Student: The target is a DUF4232 domain-containing protein from Sphingomonas.
Target sequence: MLLLLAAAASAAVPTCPARALTVATDARDGDFNGMSHSGTYLVIRNIGRRTCSVPGLPVVTFRRGAKALPAKRRPPVGMHPGPVIVPVRLAPGGQVATGLRWVSGPVYDRSRCWDATRVGVTIADRTLFAPASAHLCGPVGGAVAFDQPPLTPFR
Starting binder sequence: SKMEEILEILKPLLPFMTDEELKELHKKTKELMKKVSGKKGQKLWSFINKIEDELWYQRTYGNQ

Co-folded model of the target and the binder:
Amino acid sequence: MLLLLAAAASAAVPTCPARALTVATDARDGDFNGMSHSGTYLVIRNIGRRTCSVPGLPVVTFRRGAKALPAKRRPPVGMHPGPVIVPVRLAPGGQVATGLRWVSGPVYDRSRCWDATRVGVTIADRTLFAPASAHLCGPVGGAVAFDQPPLTPFR
Amino acid sequence: SKMEEILEILKPLLPFMTDEELKELHKKTKELMKKVSGKKGQKLWSFINKIEDELWYQRTYGNQ
Repeated sequence: MLLLLAAAASAAVPTCPARALTVATDARDGDFNGMSHSGTYLVIRNIGRRTCSVPGLPVVTFRRGAKALPAKRRPPVGMHPGPVIVPVRLAPGGQVATGLRWVSGPVYDRSRCWDATRVGVTIADRTLFAPASAHLCGPVGGAVAFDQPPLTPFR
Repeated sequence: SKMEEILEILKPLLPFMTDEELKELHKKTKELMKKVSGKKGQKLWSFINKIEDELWYQRTYGNQ
């Protein structure tokens, strides 16, 4: 009885409706700045009155005006284990973020670069946009990629 | 070159280095970049890229 009630309560948290969410970028005074990389937090806040959930790894897109850029999320590389991806809860007024990172320096023999003016995240079949200034580079003949860890609480 | 051989040896070792070792390697690589140009400079830029990826990865996923 008690275990069934606890499981039902956990499973009853609905996906946040898009109208209950805002998104913004927050670079935390240059926390992402390196010689070869740039980045920003993409912050999602629940401005609604109810606790709801969002996917742990929502689809993110970079845009120049209305045009989607061909940048793709890369999975974690190297010998480290990959991330655990679970939905995250957002209490009213709560926020979560992902630290987006991309190559912006001249690290390839030949580079192809794109300048994004917006970043979007898709939740509940709607894409929410925030202003951004992102110079994303990849090798000529290869993909332009960005890193996106799962959403975590953001303060 | 000897520099390029050293860089190729170090690349697979980066995931096993500590945060402090990676930061020191980053600093030394930046200093070397001031002294070279052309193809050697490009190799150092590629190496900077790998160091910064590892620092970010360890900070982001290292306590999982």
Every structure and every change in binding here is computed by a structure prediction model, and none has been measured in a lab. The first candidate takes the starting binder as the working design and makes M33->A/W45->Y/T60->D, with M33 on helix 2 and the other two on helix 3. How does it fare?

Tutor: Predicted binding is about the same, so the working design stays as it is. The binder's W45 packs against M35, S36, P106 and V107 of the target. Y45 keeps only M35 and P106 but adds a backbone H-bond to S36. A33 still packs on the target's M35, as M33 did. D60 keeps T60's contact with P149 and gains a salt bridge with the target's R101. Probably the gains and losses roughly cancel.

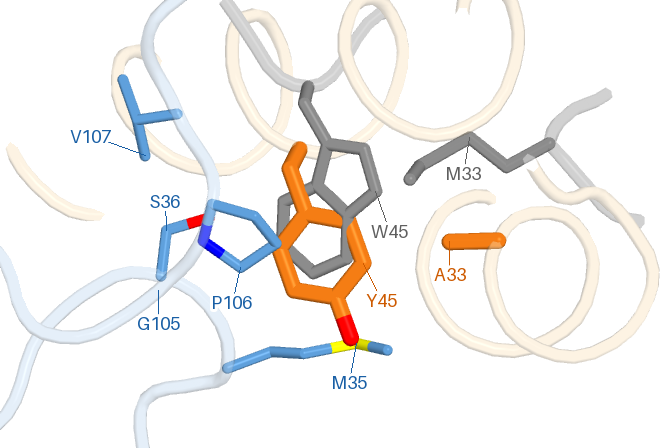
Close-up of W45->Y and M33->A, with the old side chains gray, the new ones orange and the target's M35, S36, G105, P106 and V107 blue. In every panel, a dashed line is a polar contact in that particular model; the text follows the consensus of the predictions, so the two can differ.

Student: Next come three positions along helix 3: S46->T/D53->V/Y57->L. What happens to the working design with those?

Tutor: Predicted binding is much weaker, and the model can't settle on how the two proteins fit together. The edits are dropped. In the working design, D53 H-bonds to the target's H37 and forms salt bridges with R74 and R101, although the target's acidic D147 is also close. Y57 packs on P76, and S46 only grazes V107. Valine has no charge to offer two arginines, which may be the largest loss, but the three edits are not separated.

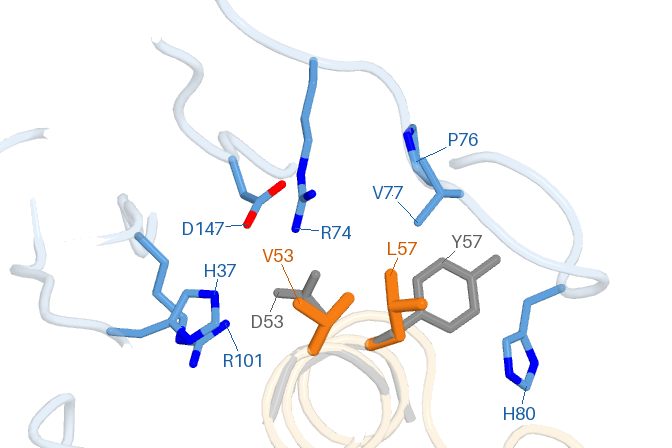
Close-up of D53->V and Y57->L, laid onto the working design's pose, with the target's H37, R74, P76, V77, H80, R101 and D147.

Student: Now a candidate with E54->I/W56->Y/Y57->T, all neighbors near the end of helix 3.

Tutor: This one is also predicted to bind much more weakly, again without a dependable pose, and the working design is unchanged. W56 packs on the target's R101, D147 and P149, while Y57 packs on P76. E54 has no lasting contact with the target. Threonine is much smaller than tyrosine and has no aromatic ring, so lost packing is a plausible reason, though the candidate can't say which edit matters most.

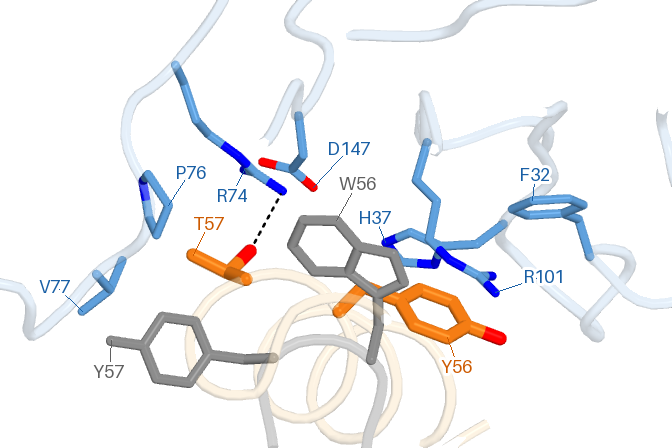
Close-up of Y57->T and W56->Y, with the target's F32, H37, R74, P76, V77, R101 and D147.

Student: What about gentler swaps on the same helix, I48->L/E54->D/Q58->H?

Tutor: Predicted binding hardly moves, and the edits are not kept. L48 packs on the target's M35 just as I48 did, which fits a trade between two greasy side chains of equal size. Positions 54 and 58 have no steady contact before or after. Elsewhere, the binder's Y57 picks up V77, and H26 lets go of M35.

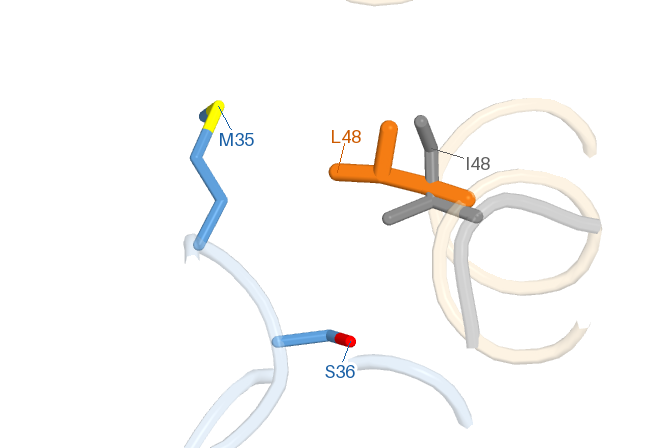
Close-up of I48->L, with the target's M35 and S36.

Student: The following candidate makes K30->R on helix 2 and Y57->N/Q58->H on helix 3. Does that change anything?

Tutor: Predicted binding is stronger, so all three edits are carried into the working design. Y57 packed on the target's P76; N57 instead H-bonds to the backbone of V77. R30 packs on M35 just as K30 did, and H58 touches nothing steadily. The binder's unedited R59 also gains an H-bond to the backbone of D31. Asparagine's small polar side chain may suit the exposed backbone at V77, but the edits came together, so N57 can't claim the whole gain.

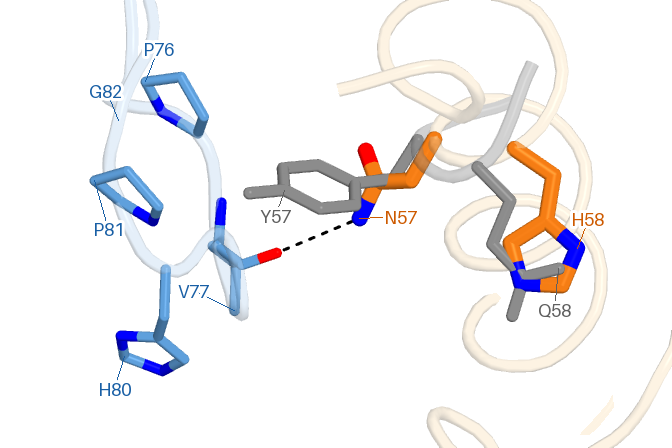
Close-up of Y57->N and Q58->H, with the target's P76, V77, H80, P81 and G82.

Student: From that new working design, the next candidate tries Q42->S at the start of helix 3, Y61->W near its end, and Q64->E in the tail.

Tutor: Predicted binding is weaker, and the edits are set aside. Q42 H-bonds to the backbone of the target's P106, V107 and Y108 and packs on Y108 and D109; S42 has no steady contact at all. W61 keeps Y61's packing on P76, P83 and P149 and adds M79 and P150. Q64 made only slight contact, and E64 makes none that lasts. The likely cost is at 42, where serine is probably too short to do glutamine's job.

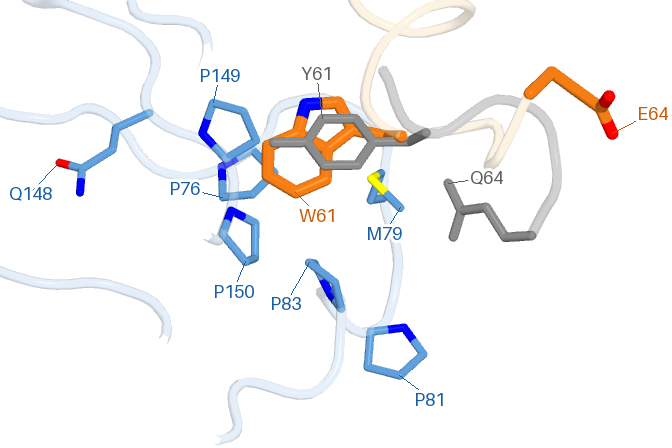
Close-up of Y61->W and Q64->E, with the target's P76, M79, P81, P83, Q148, P149 and P150.

Student: Then M33->E on helix 2, with Q42->H/E52->Q on helix 3?

Tutor: Predicted binding is much weaker, with no reliable placement of the binder, so nothing is carried forward. E52 is the busiest of the three: it packs on the target's G34, M35 and S36, and H-bonds to H37, to S36 and to the backbone from M35 to H37. M33 packs on M35, and Q42 holds the backbone around V107. Glutamine matches glutamate in size but lacks its charge, and E33 puts a charge beside a greasy methionine; either could hurt.

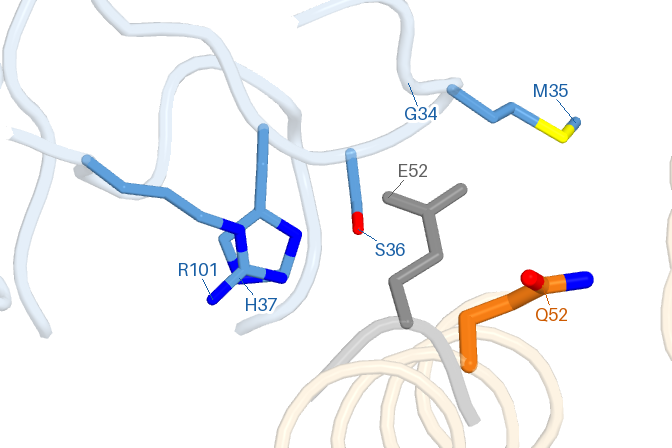
Close-up of E52->Q, laid onto the working design's pose, with the target's G34, M35, S36, H37 and R101.

Student: And Q42->R/W45->H/R59->K, all on helix 3?

Tutor: Much weaker predicted binding again, and the working design stands. This time there is a pose to read. R42 merely skims P106 to D109 of the target, without Q42's H-bonds. H45 keeps W45's packing and adds an H-bond to the backbone of M35, while K59 keeps R59's H-bond to the backbone of D31. Away from the edits, the binder's W56 loses D147 and P149, and I48 loses M35. The loss of Q42's H-bonds is the clearest suspect.

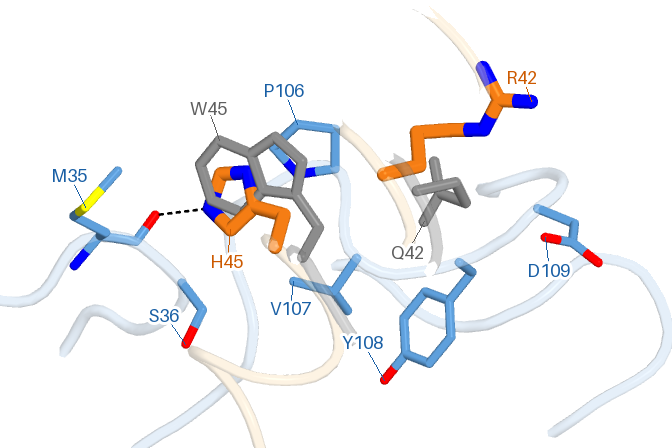
Close-up of W45->H and Q42->R, with the target's M35, S36, P106, V107, Y108 and D109.

Student: The next set is K43->E/W45->Y/Y61->H, spread along helix 3.

Tutor: Predicted binding falls a long way, the pose is lost, and the edits are discarded. W45 packs on the target's M35, S36, P106 and V107, and Y61 on P76, P83 and P149. K43 has no steady contact, but the target's acidic D109 is in that area, so a negative charge there may be unwelcome. The first candidate carried W45->Y without harm, so that edit is less likely to be the whole story.

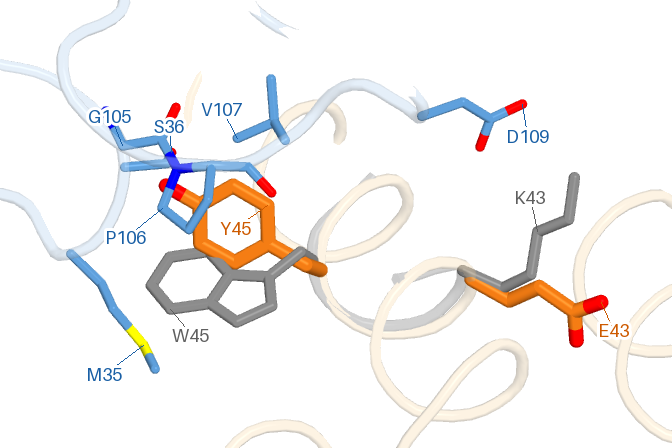
Close-up of W45->Y and K43->E, laid onto the working design's pose, with the target's M35, S36, G105, P106, V107 and D109.

Student: How about W45->L/D53->N/W56->S, again all on helix 3?

Tutor: It does badly: predicted binding is much weaker and the complex has no trustworthy pose. None of the edits stays. Three well-connected residues change at once. W45 packs around M35 and P106, D53 pairs with the target's R74 and R101, and W56 packs on R101, D147 and P149. Asparagine gives up D53's charge and serine gives up W56's aromatic bulk, and either loss could explain the fall.

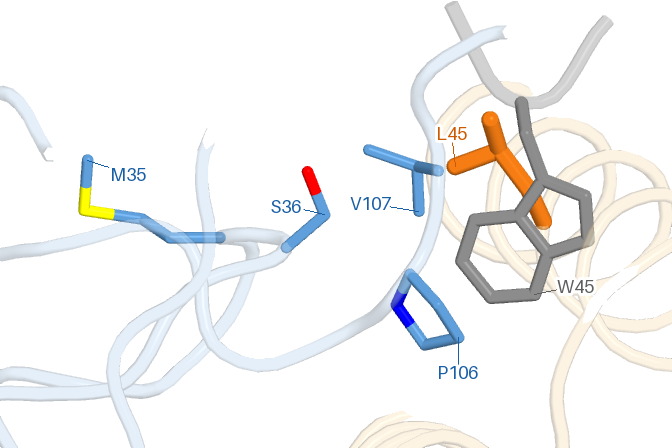
Close-up of W45->L, with the target's M35, S36, P106 and V107.

Student: Another mix of helix 2 and helix 3: M33->F/Q42->R/E52->H.

Tutor: Predicted binding is much weaker, no stable arrangement emerges, and the working design remains. E52 again loses its place among the target's G34, M35, S36 and H37, and Q42 its H-bonds to the backbone of P106, V107 and Y108. Histidine lacks glutamate's negative charge, which is a reasonable suspect. M33 only packs on M35, and this candidate doesn't show whether phenylalanine could do the same.

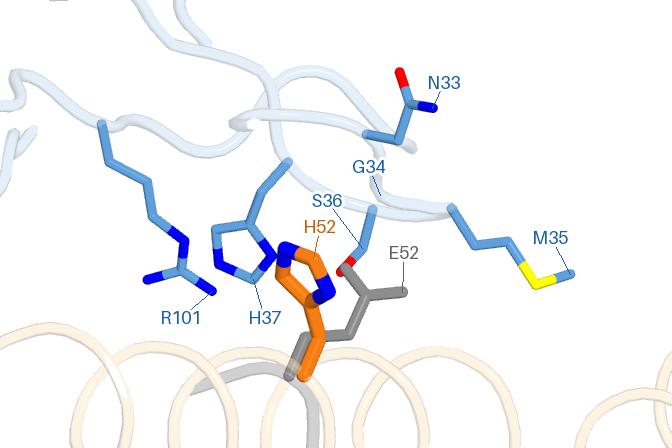
Close-up of E52->H, laid onto the working design's pose, with the target's N33, G34, M35, S36, H37 and R101.

Student: Next is S46->V/E52->Q/Y61->F. Those look like small changes in size.

Tutor: Small in size, yet predicted binding is much weaker, without a pose to rely on, and the edits go no further. Q52 takes the charge from E52, which H-bonds to S36 and H37 of the target. F61 lacks the hydroxyl of Y61, which packs on P76, P83 and P149. S46 only grazes V107. The lost charge at 52 is one candidate cause, but the contacts don't isolate it.

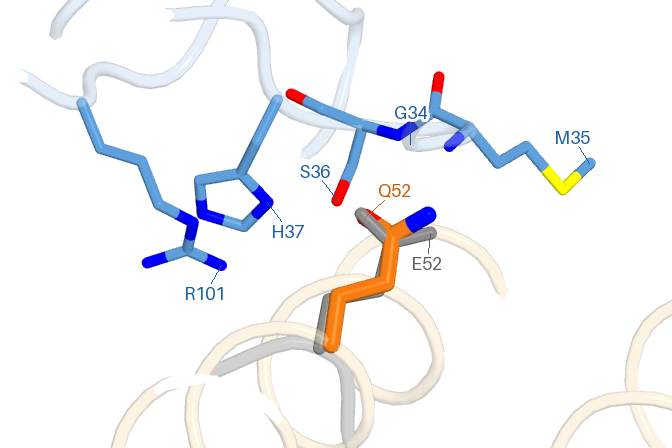
Close-up of E52->Q, laid onto the working design's pose, with the target's G34, M35, S36, H37 and R101.

Student: Suppose the charge at 52 is kept, as in Q42->R/N49->D/E52->D?

Tutor: Predicted binding is still much weaker, and the working design doesn't change. Here the pose can be read. D52 keeps an H-bond to the target's S36 but loses E52's packing on G34, M35 and S36, its H-bond to H37 and those to the backbone of M35, S36 and H37. D49 does what N49 did, H-bonding to H37 and packing on H37 and V107. R42 keeps only D109. Aspartate is shorter than glutamate, so reach as well as charge probably matters at 52, with the change at 42 adding to the loss.

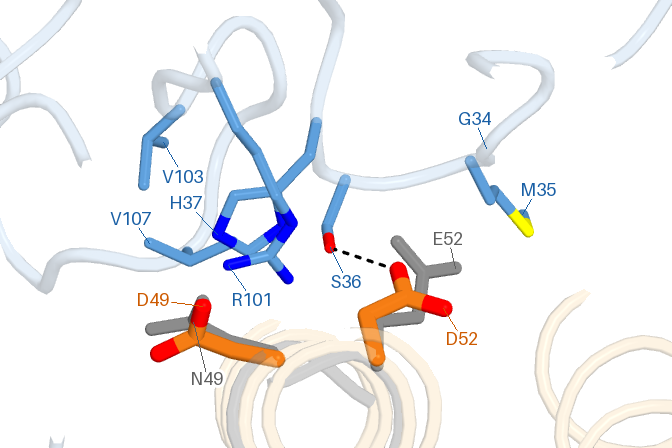
Close-up of E52->D and N49->D, with the target's G34, M35, S36, H37, R101, V103 and V107.

Student: Now K2->I on helix 1 with N49->A/R59->K on helix 3.

Tutor: Predicted binding is stronger, and all three edits join the working design. A49 drops N49's H-bond to the target's H37 but still packs on V107. K59 keeps the H-bond to the backbone of D31, and position 2 has no steady contact either way. Nearby, W45 gains a backbone H-bond to S36 and packing on G105, and S46 now packs on V107, while Q42 loses two of its H-bonds and H26 loses M35. Perhaps the small alanine lets its neighbors sit closer, though the contacts don't settle the matter.

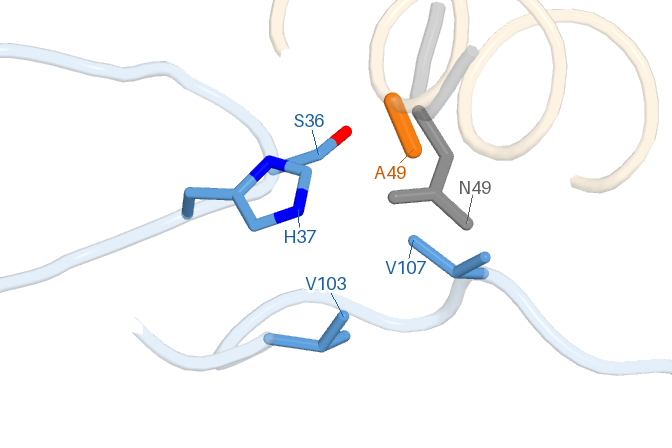
Close-up of N49->A, with the target's S36, H37, V103 and V107.

Student: With those in place, the next candidate is K39->E/E52->R/N57->A, all on helix 3.

Tutor: Predicted binding is much weaker, the pose dissolves, and the edits are left out. R52 reverses the charge of E52, which H-bonds to H37 and to the backbone of M35, S36 and H37. A57 can't make N57's side-chain H-bond to the backbone of V77. K39 lightly touches the target's D109, where a glutamate would be a like charge. All three changes look unfavorable, and their shares can't be divided.

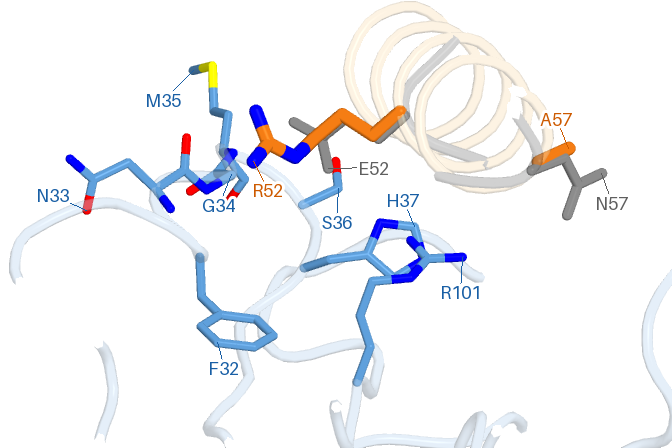
Close-up of E52->R and N57->A, laid onto the working design's pose, with the target's F32, N33, G34, M35, S36, H37 and R101.

Student: And S46->T/A49->V/Y61->F?

Tutor: Predicted binding is much weaker once more, with no pose to trust, so the working design holds. S46 and A49 both pack on the target's V107, and both edits add bulk there, so crowding is a fair guess. Y61 packs on P76, M79 and P149, and phenylalanine keeps the ring but not the hydroxyl. Which edit weighs most is unclear.

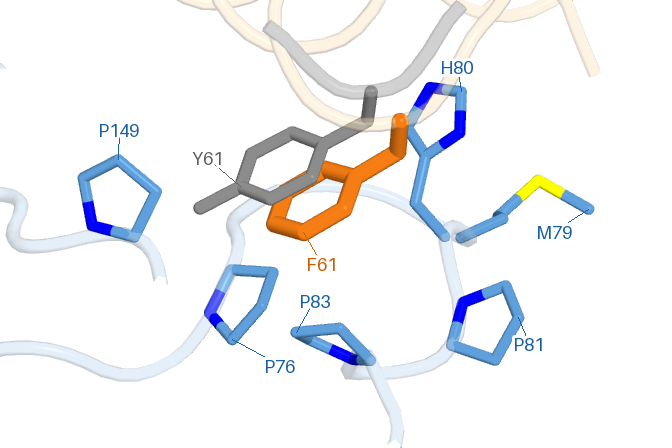
Close-up of Y61->F, with the target's P76, M79, H80, P81, P83 and P149.

Student: The next candidate makes L7->F on helix 1, R30->G on helix 2 and W45->L on helix 3. What does it do?

Tutor: Predicted binding is stronger, and the three edits are carried forward. L45 packs on M35, S36, P106 and V107 of the target and keeps the backbone H-bond to S36, losing only G105. G30 scarcely reaches M35, where R30 packed, and position 7 makes no steady contact. H26 regains M35, Q42 regains its H-bond to the backbone of Y108, and A49 gains a backbone H-bond to S36. M33 and E52 lose their packing on M35. Leucine is smaller than tryptophan but still greasy, which seems enough for this patch, although the gain belongs to the set.

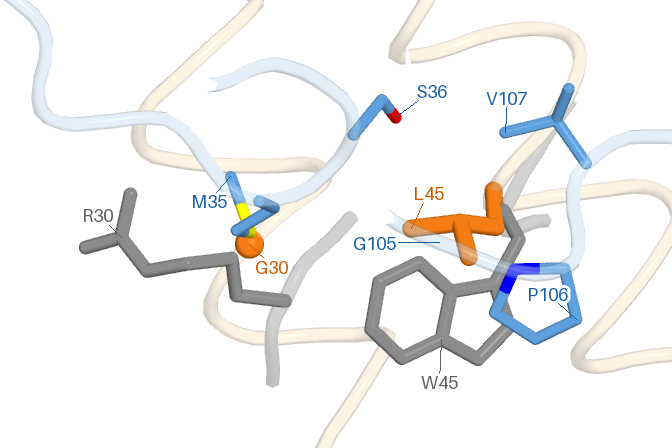
Close-up of W45->L and R30->G, with the target's M35, S36, G105, P106 and V107.

Student: Which design comes out best overall, then?

Tutor: That last one. Its predicted binding is much stronger than the starting binder's, and its predicted interface is confident. It differs from the start by K2->I/L7->F/K30->G/W45->L/N49->A/Y57->N/Q58->H/R59->K.
Final binder sequence: SIMEEIFEILKPLLPFMTDEELKELHKKTGELMKKVSGKKGQKLLSFIAKIEDELWNHKTYGNQ

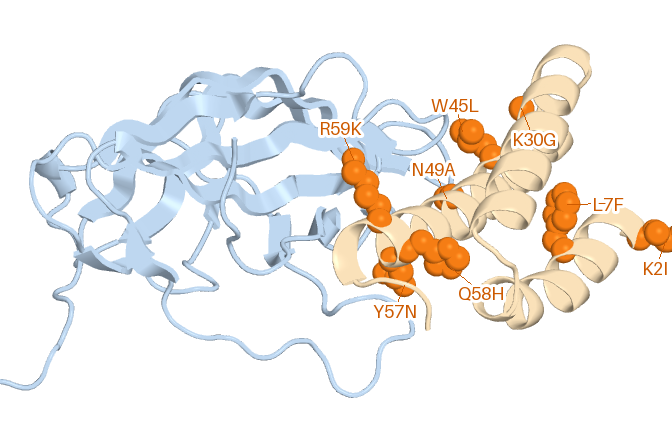
The whole final complex, with the target pale blue, the binder pale orange and the side chains that differ from the start shown as orange spheres.

Student: So what does this target want from a binder?

Tutor: The predictions favor a helix 3 that carries most of the interface. At 52 they favor glutamate, facing the target's G34 to H37: Q, H, D and R all came in much weaker candidates, though never alone. At 53 they favor aspartate, near R74 and R101; V and N fared badly, also in company. Position 42 favors glutamine, whose side chain H-bonds to the backbone around V107, and S, H and R all sat in weaker candidates.

Aromatic side chains look best at 56, against R101 and D147, and at 61, against P76 and P149. Tyrosine is the safest choice at 61, since W, H and F each came with losses. Position 45 wants something that packs around M35 and P106. Leucine works in the final design but failed in an earlier set, so its neighbors matter.

Near V107, small side chains are favored: serine at 46 and alanine at 49. At 57, asparagine beside V77 looks better than Y, and L, T and A all came in much weaker candidates. Lysine at 43 pairs with D109 in the final design, so acidic residues there are best avoided. Helix 2 is more forgiving: alanine at 33 did no harm, and position 30 accepted both arginine and glycine, though E and F at 33 appeared only in candidates that fared badly. Since edits nearly always came in groups, these are leanings, and testing them one at a time would sharpen them.